# Side-chain swaps in an antibody Fv against a bacteriocin transport accessory protein

The starting design was an antibody Fv modelled against a largely helical surface of a bacteriocin transport accessory protein from Erysipelotrichales.

Target sequence, possibly a single domain: MRLRYKWLTVLLLALCCGCQAHRAKAEVKEVTIYDVAAMVEEKQSFVVVLTQSMCSSCKDFKTMLSTWEPSQDTILYVVKLEEAAQQEGIVKELFPDFYATPGIYYLKKGAVSDRFSASDYRSCTEAFTAWIKKHE

Starting design: VH: QVQLQQSDAELVKPGASVKISCKASGYTSTLIFIHWVKQKPEQGLEWIGYIFLYFDYTKYNEKFKGKATLTADKSSSTAYMQLNSLTSEDSAVYFCKMHTYDYWGQGTTLTVSS VL: DIVMTQSQKFMSTSLGNRVSVTCKASQNGNDYFAWFQQKPGQSPKTLIYSTSNRASGVPDRFTGSGSGTDFTLTINNVQSEDLAEYFCQQRELNRLTFGGGTKLEIK

All structures and effects came from computational assessment of the interface, not from experiment. Numbering is sequential along each chain; binder residues are labelled VH or VL, and unlabelled residues belong to the target.

VH Leu31, Phe33, Phe52, Phe55 and Tyr57 covered a hydrophobic patch formed by the target's Tyr34, Ala37, Ala38, Val40, Ile90 and Leu94. Polar groups met the nearby acids: VH Thr30 hydrogen-bonded to Glu93, VH His99 to Glu42 and VL Asn94 to Asp35, while salt bridges joined VH Lys59 to Asp35 and VL Arg91 to Glu42.

## VH Tyr50 to Ser and Phe55 to Ile

Swapping VH Tyr50 to Ser and VH Phe55 to Ile made binding far less likely than for the starting design, by the model. VH Tyr50 had only grazed Asp35, while VH Phe55 had rested on Ile90. The mutant could not be placed reliably, so the cost of losing either ring was unclear. The starting design remained the current lead.

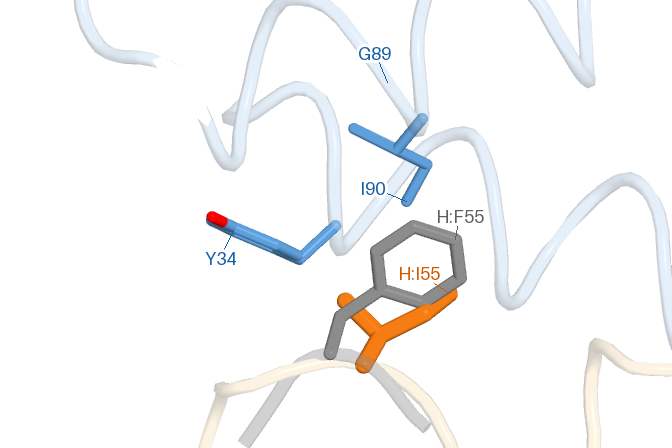
VH Phe55 to Ile beside target Tyr34, Gly89 and Ile90, with the old side chain gray, the new one orange and target residues blue. Here and below, any dashes link polar atoms that lie close in one sampled model; the text follows the consensus of the predictions, so the two can differ.

## VH Phe52 to His

The VH Phe52 to His mutant was far less likely to bind, by the model, and was dropped. The phenyl ring had lain against Tyr34, Ala37 and Ile90. No dependable pose emerged with histidine, whose polar ring may have suited this hydrophobic site poorly.

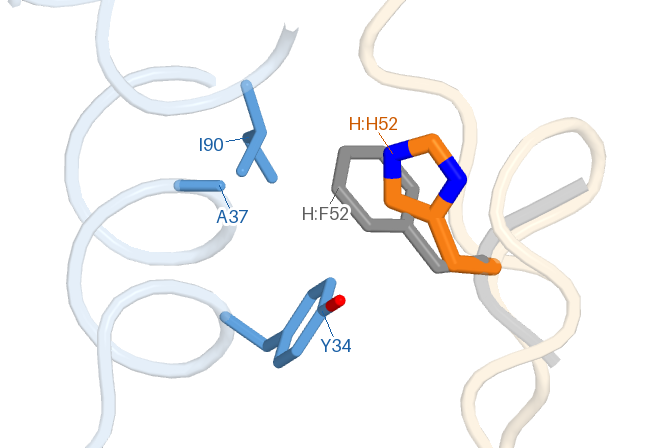
VH Phe52 to His beside target Tyr34, Ala37 and Ile90.

## VH Phe55 to Tyr and Tyr57 to His

Together, VH Phe55 to Tyr and VH Tyr57 to His raised the modelled likelihood of binding, and this mutant became the current lead. VH Tyr55 kept the Ile90 contact, reached Glu88 and hydrogen-bonded to Glu93. VH His57 lay against Tyr34, as its predecessor had. Tyrosine plausibly suited a boundary between nonpolar and acidic residues by offering both a ring and a hydroxyl, although neither swap was tested alone.

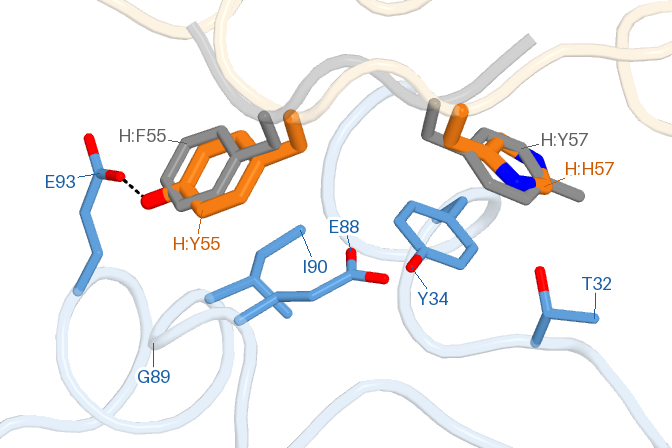
VH Phe55 to Tyr and VH Tyr57 to His beside target Tyr34, Glu88, Ile90 and Glu93.

## VH Phe33 to Trp

With VH Phe33 to Trp, the model judged binding less likely than for the current lead, so phenylalanine stayed. The larger ring still touched Ala37 and Ala38 and added Glu41, and a backbone hydrogen bond linked VH Tyr55 to Gln86. However, VH Leu31 lost contact with Val40 and Glu41, suggesting that the extra bulk displaced a neighbour.

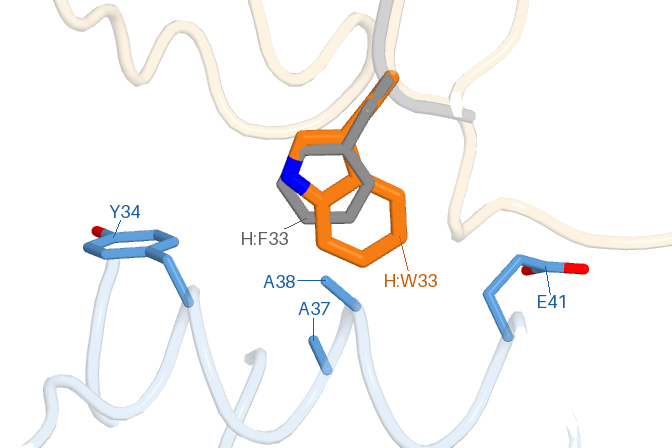
VH Phe33 to Trp beside target Ala37, Ala38 and Glu41.

## VH Tyr55 to Ala and VL Asn30 to Tyr

Pairing VH Tyr55 to Ala with VL Asn30 to Tyr lowered the predicted likelihood of binding, and neither was kept. Alanine touched Ile90 but gave up Glu88 and the hydrogen bond to Glu93. The Fv shifted, bringing VH Tyr54 against Ile90 and Glu93. Neither residue at VL position 30 held a steady contact, so the VH swap was the likelier, though unproven, cause.

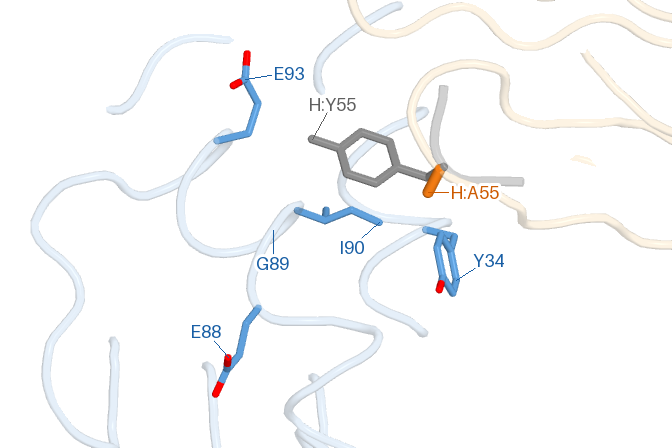
VH Tyr55 to Ala beside target Glu88, Ile90 and Glu93.

## VL Asn53 to Phe

VL Asn53 to Phe left the design about as likely to bind, by the model, and was not adopted. Neither side chain consistently reached the target, and a new hydrogen bond from VL Tyr32 to Gln44 brought no evident benefit.

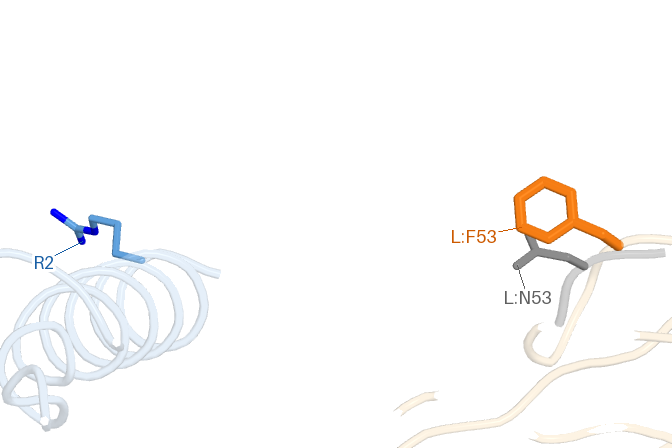
VL Asn53 to Phe, shown with target Arg2.

## VH Phe52 to Leu

The model rated the VH Phe52 to Leu mutant more likely to bind, making it the current lead. Leucine touched only Tyr34, whereas phenylalanine had also touched Ala37 and Ile90, so the contacts did not explain the gain. Taken with the histidine mutant, this suggested that nonpolar character mattered more here than a ring.

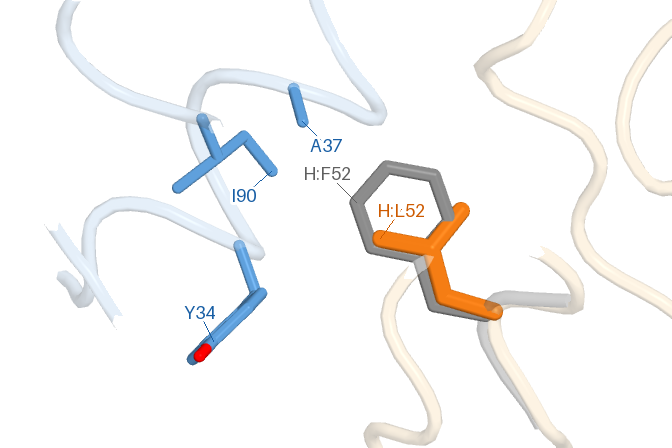
VH Phe52 to Leu beside target Tyr34, Ala37 and Ile90.

## VH Leu31 to Phe, Leu52 to Ile and Tyr55 to His; VL Asp31 to Gln

A mutant combining VH Leu31 to Phe, Leu52 to Ile and Tyr55 to His with VL Asp31 to Gln was less likely to bind, by the model, and was set aside. VH Phe31 extended beyond Glu41 to Ala37, Ile90, Glu93 and Leu94. VH Ile52 retained Tyr34, VH His55 still bonded to Glu93, and VL Gln31 found no lasting partner. Hydrogen bonds from VH Thr30 to Glu93 and VH Thr100 to Glu41 disappeared, perhaps outweighing the broader packing.

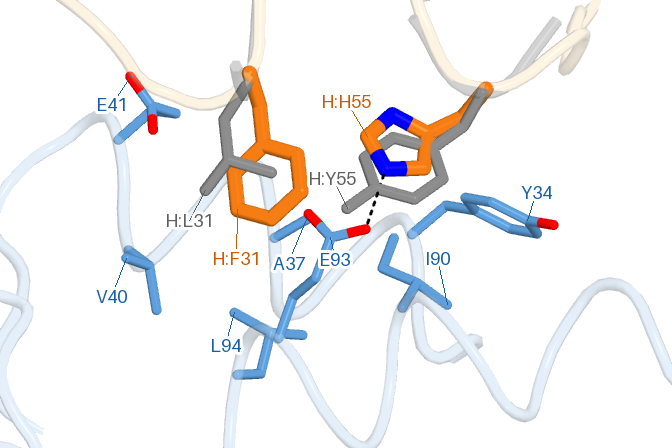
VH Leu31 to Phe and VH Tyr55 to His beside target Ala37, Glu41, Ile90, Glu93 and Leu94.

## VL Arg91 to Lys

After VL Arg91 to Lys, the modelled likelihood of binding was essentially unchanged, and arginine stayed. Lysine lost the packing against Glu42 but preserved the salt bridge, suggesting that positive charge was the useful feature.

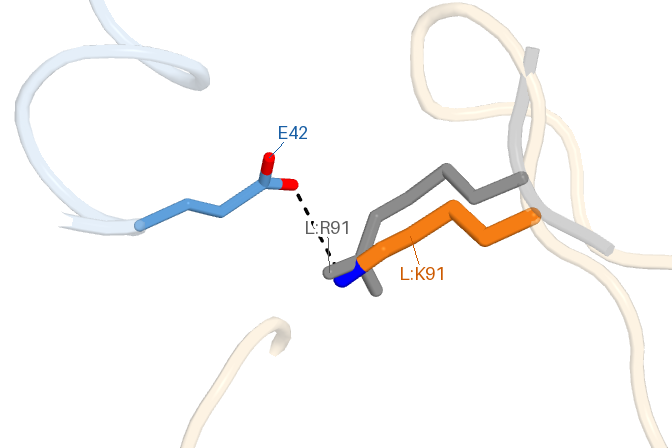
VL Arg91 to Lys beside target Glu42.

## VL Asn30 to Arg

VL Asn30 to Arg made binding neither more nor less likely, by the model. Asparagine had brushed Glu27, Lys29 and Ile75, and arginine formed a salt bridge with Glu27. Such peripheral ion pairs may barely repay the cost of shedding water. The current lead stood.

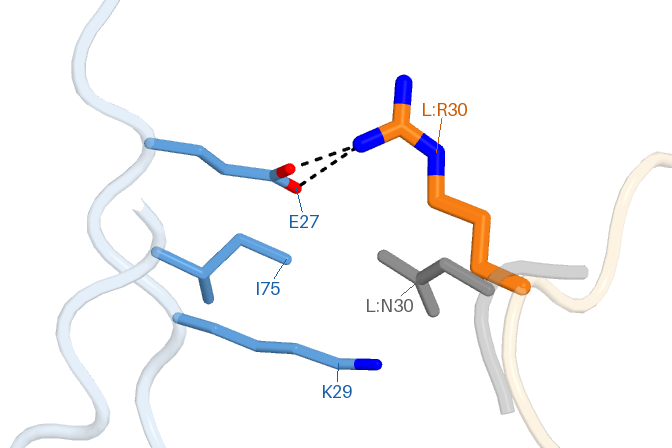
VL Asn30 to Arg beside target Glu27, Lys29 and Ile75.

## VH Leu52 to Phe and Tyr55 to Arg; VL Asp31 to Leu and Arg91 to Asp

Combining VH Leu52 to Phe and Tyr55 to Arg with VL Asp31 to Leu and Arg91 to Asp made predicted binding far less likely, and all were discarded. No trustworthy pose was found. Aspartate might have repelled Glu42, the former partner of VL Arg91, but the VH swaps also replaced side chains contacting Tyr34, Ile90 and Glu93, so no single cause could be assigned.

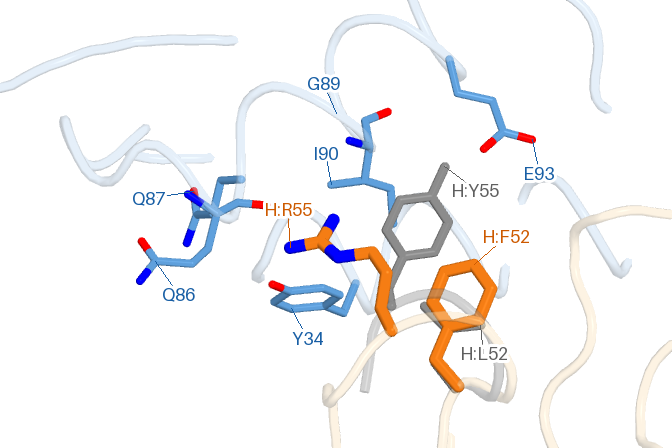
VH Tyr55 to Arg and VH Leu52 to Phe, overlaid on the current lead's pose beside target Tyr34, Ile90 and Glu93.

## VH Leu31 to Asn

By the model, VH Leu31 to Asn made the Fv less likely to bind, so it was not retained. Leucine had leaned on Glu41; asparagine instead touched Ala37 and hydrogen-bonded to its backbone. VH Thr100 also lost its bond to Glu41, and the new contact apparently failed to compensate.

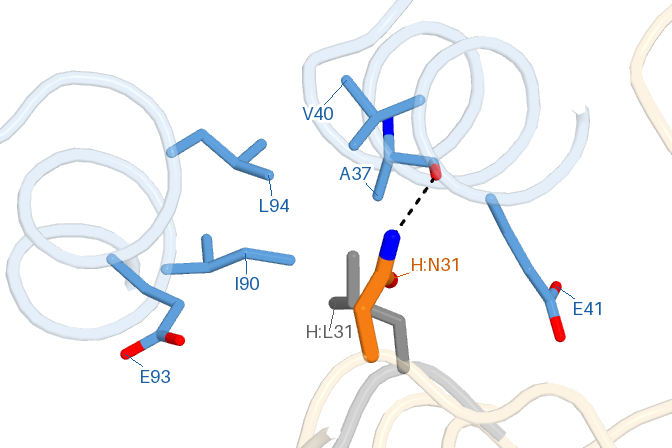
VH Leu31 to Asn beside target Ala37, Val40 and Glu41.

## VH Thr30 to Ala, Leu31 to Tyr and His99 to Gln; VL Glu92 to Asp

The mutant carrying VH Thr30 to Ala, Leu31 to Tyr and His99 to Gln with VL Glu92 to Asp was more likely to bind, by the model, and became the current lead. In a shifted pose, VH Tyr31 covered Ala37, Ile90 and Leu94 and hydrogen-bonded to Glu93, as VH Thr30 formerly had. VH Ala30 and VH Tyr31 both made backbone hydrogen bonds to Glu41, while VH Thr100 lost its bond there. VH Gln99 kept the bond to Glu42 without histidine's packing, and VL position 92 still lacked a steady contact. Tyrosine's dual character may again have helped, but its contribution was not isolated.

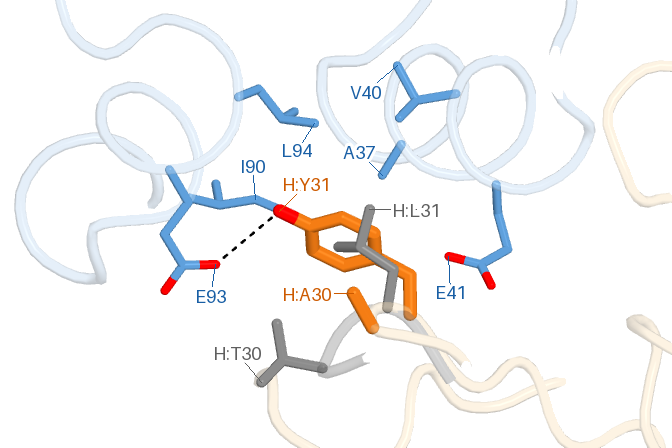
VH Leu31 to Tyr and VH Thr30 to Ala beside target Ala37, Glu41, Ile90, Glu93 and Leu94.

## VH Phe33 to Leu, Tyr55 to Phe and Gln99 to Leu; VL Asn94 to Thr

With VH Phe33 to Leu, Tyr55 to Phe and Gln99 to Leu plus VL Asn94 to Thr, the modelled likelihood of binding fell steeply, and the current lead stood. The Fv sat differently, with VH Leu33 and VL Thr94 against Ala38, VH Phe55 against Tyr34 and Ile90, and both new leucines against Glu42. The hydrogen bonds from VH positions 55 and 99 to Glu93 and Glu42 were gone, a plausible cost of offering nonpolar groups to acids.

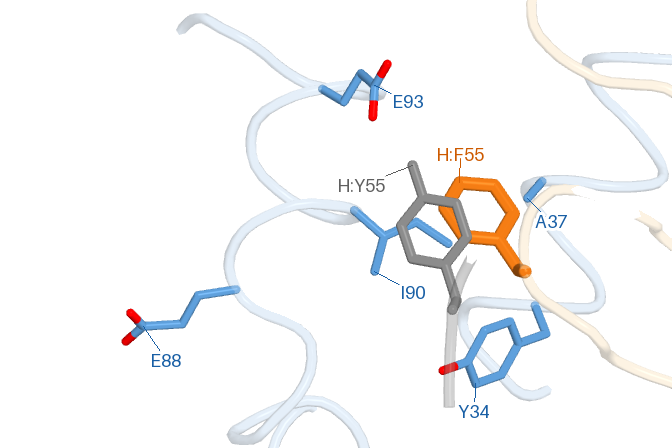
VH Tyr55 to Phe beside target Tyr34, Glu88, Ile90 and Glu93.

## The resulting design and what the target wants

The best design carried VH Thr30 to Ala, Leu31 to Tyr, Phe52 to Leu, Phe55 to Tyr, Tyr57 to His and His99 to Gln, plus VL Glu92 to Asp. By the model, it was far more likely to bind than the starting design, although its interface was predicted with only moderate confidence.

Final design: VH: QVQLQQSDAELVKPGASVKISCKASGYTSAYIFIHWVKQKPEQGLEWIGYILLYYDHTKYNEKFKGKATLTADKSSSTAYMQLNSLTSEDSAVYFCKMQTYDYWGQGTTLTVSS VL: DIVMTQSQKFMSTSLGNRVSVTCKASQNGNDYFAWFQQKPGQSPKTLIYSTSNRASGVPDRFTGSGSGTDFTLTINNVQSEDLAEYFCQQRDLNRLTFGGGTKLEIK

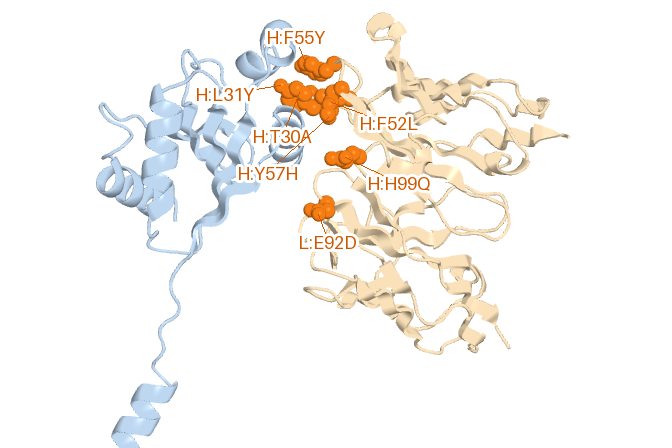
The final complex, with the target pale blue, the binder pale orange and side chains that differ from the start as orange spheres.

The predictions favored covering the target's hydrophobic patch while giving the surrounding acids polar partners. Tyrosines at VH positions 31 and 55 did both, touching Ile90 and bonding to Glu93. Moderately sized nonpolar side chains suited VH position 52 (leucine, on Tyr34) and VH position 33 (phenylalanine, on Ala38). Hydrogen bonds linked VH positions 29 to 31 with Glu41 and VH Gln99 with Glu42, while positive charges at VH position 59 and VL position 91 met Asp35 and Glu42.

The predictions disfavored histidine at VH position 52, tryptophan at VH position 33, asparagine at VH position 31, and combinations that stripped partners from Glu41, Glu42 or Glu93. Extra contacts alone did not reliably improve predicted binding.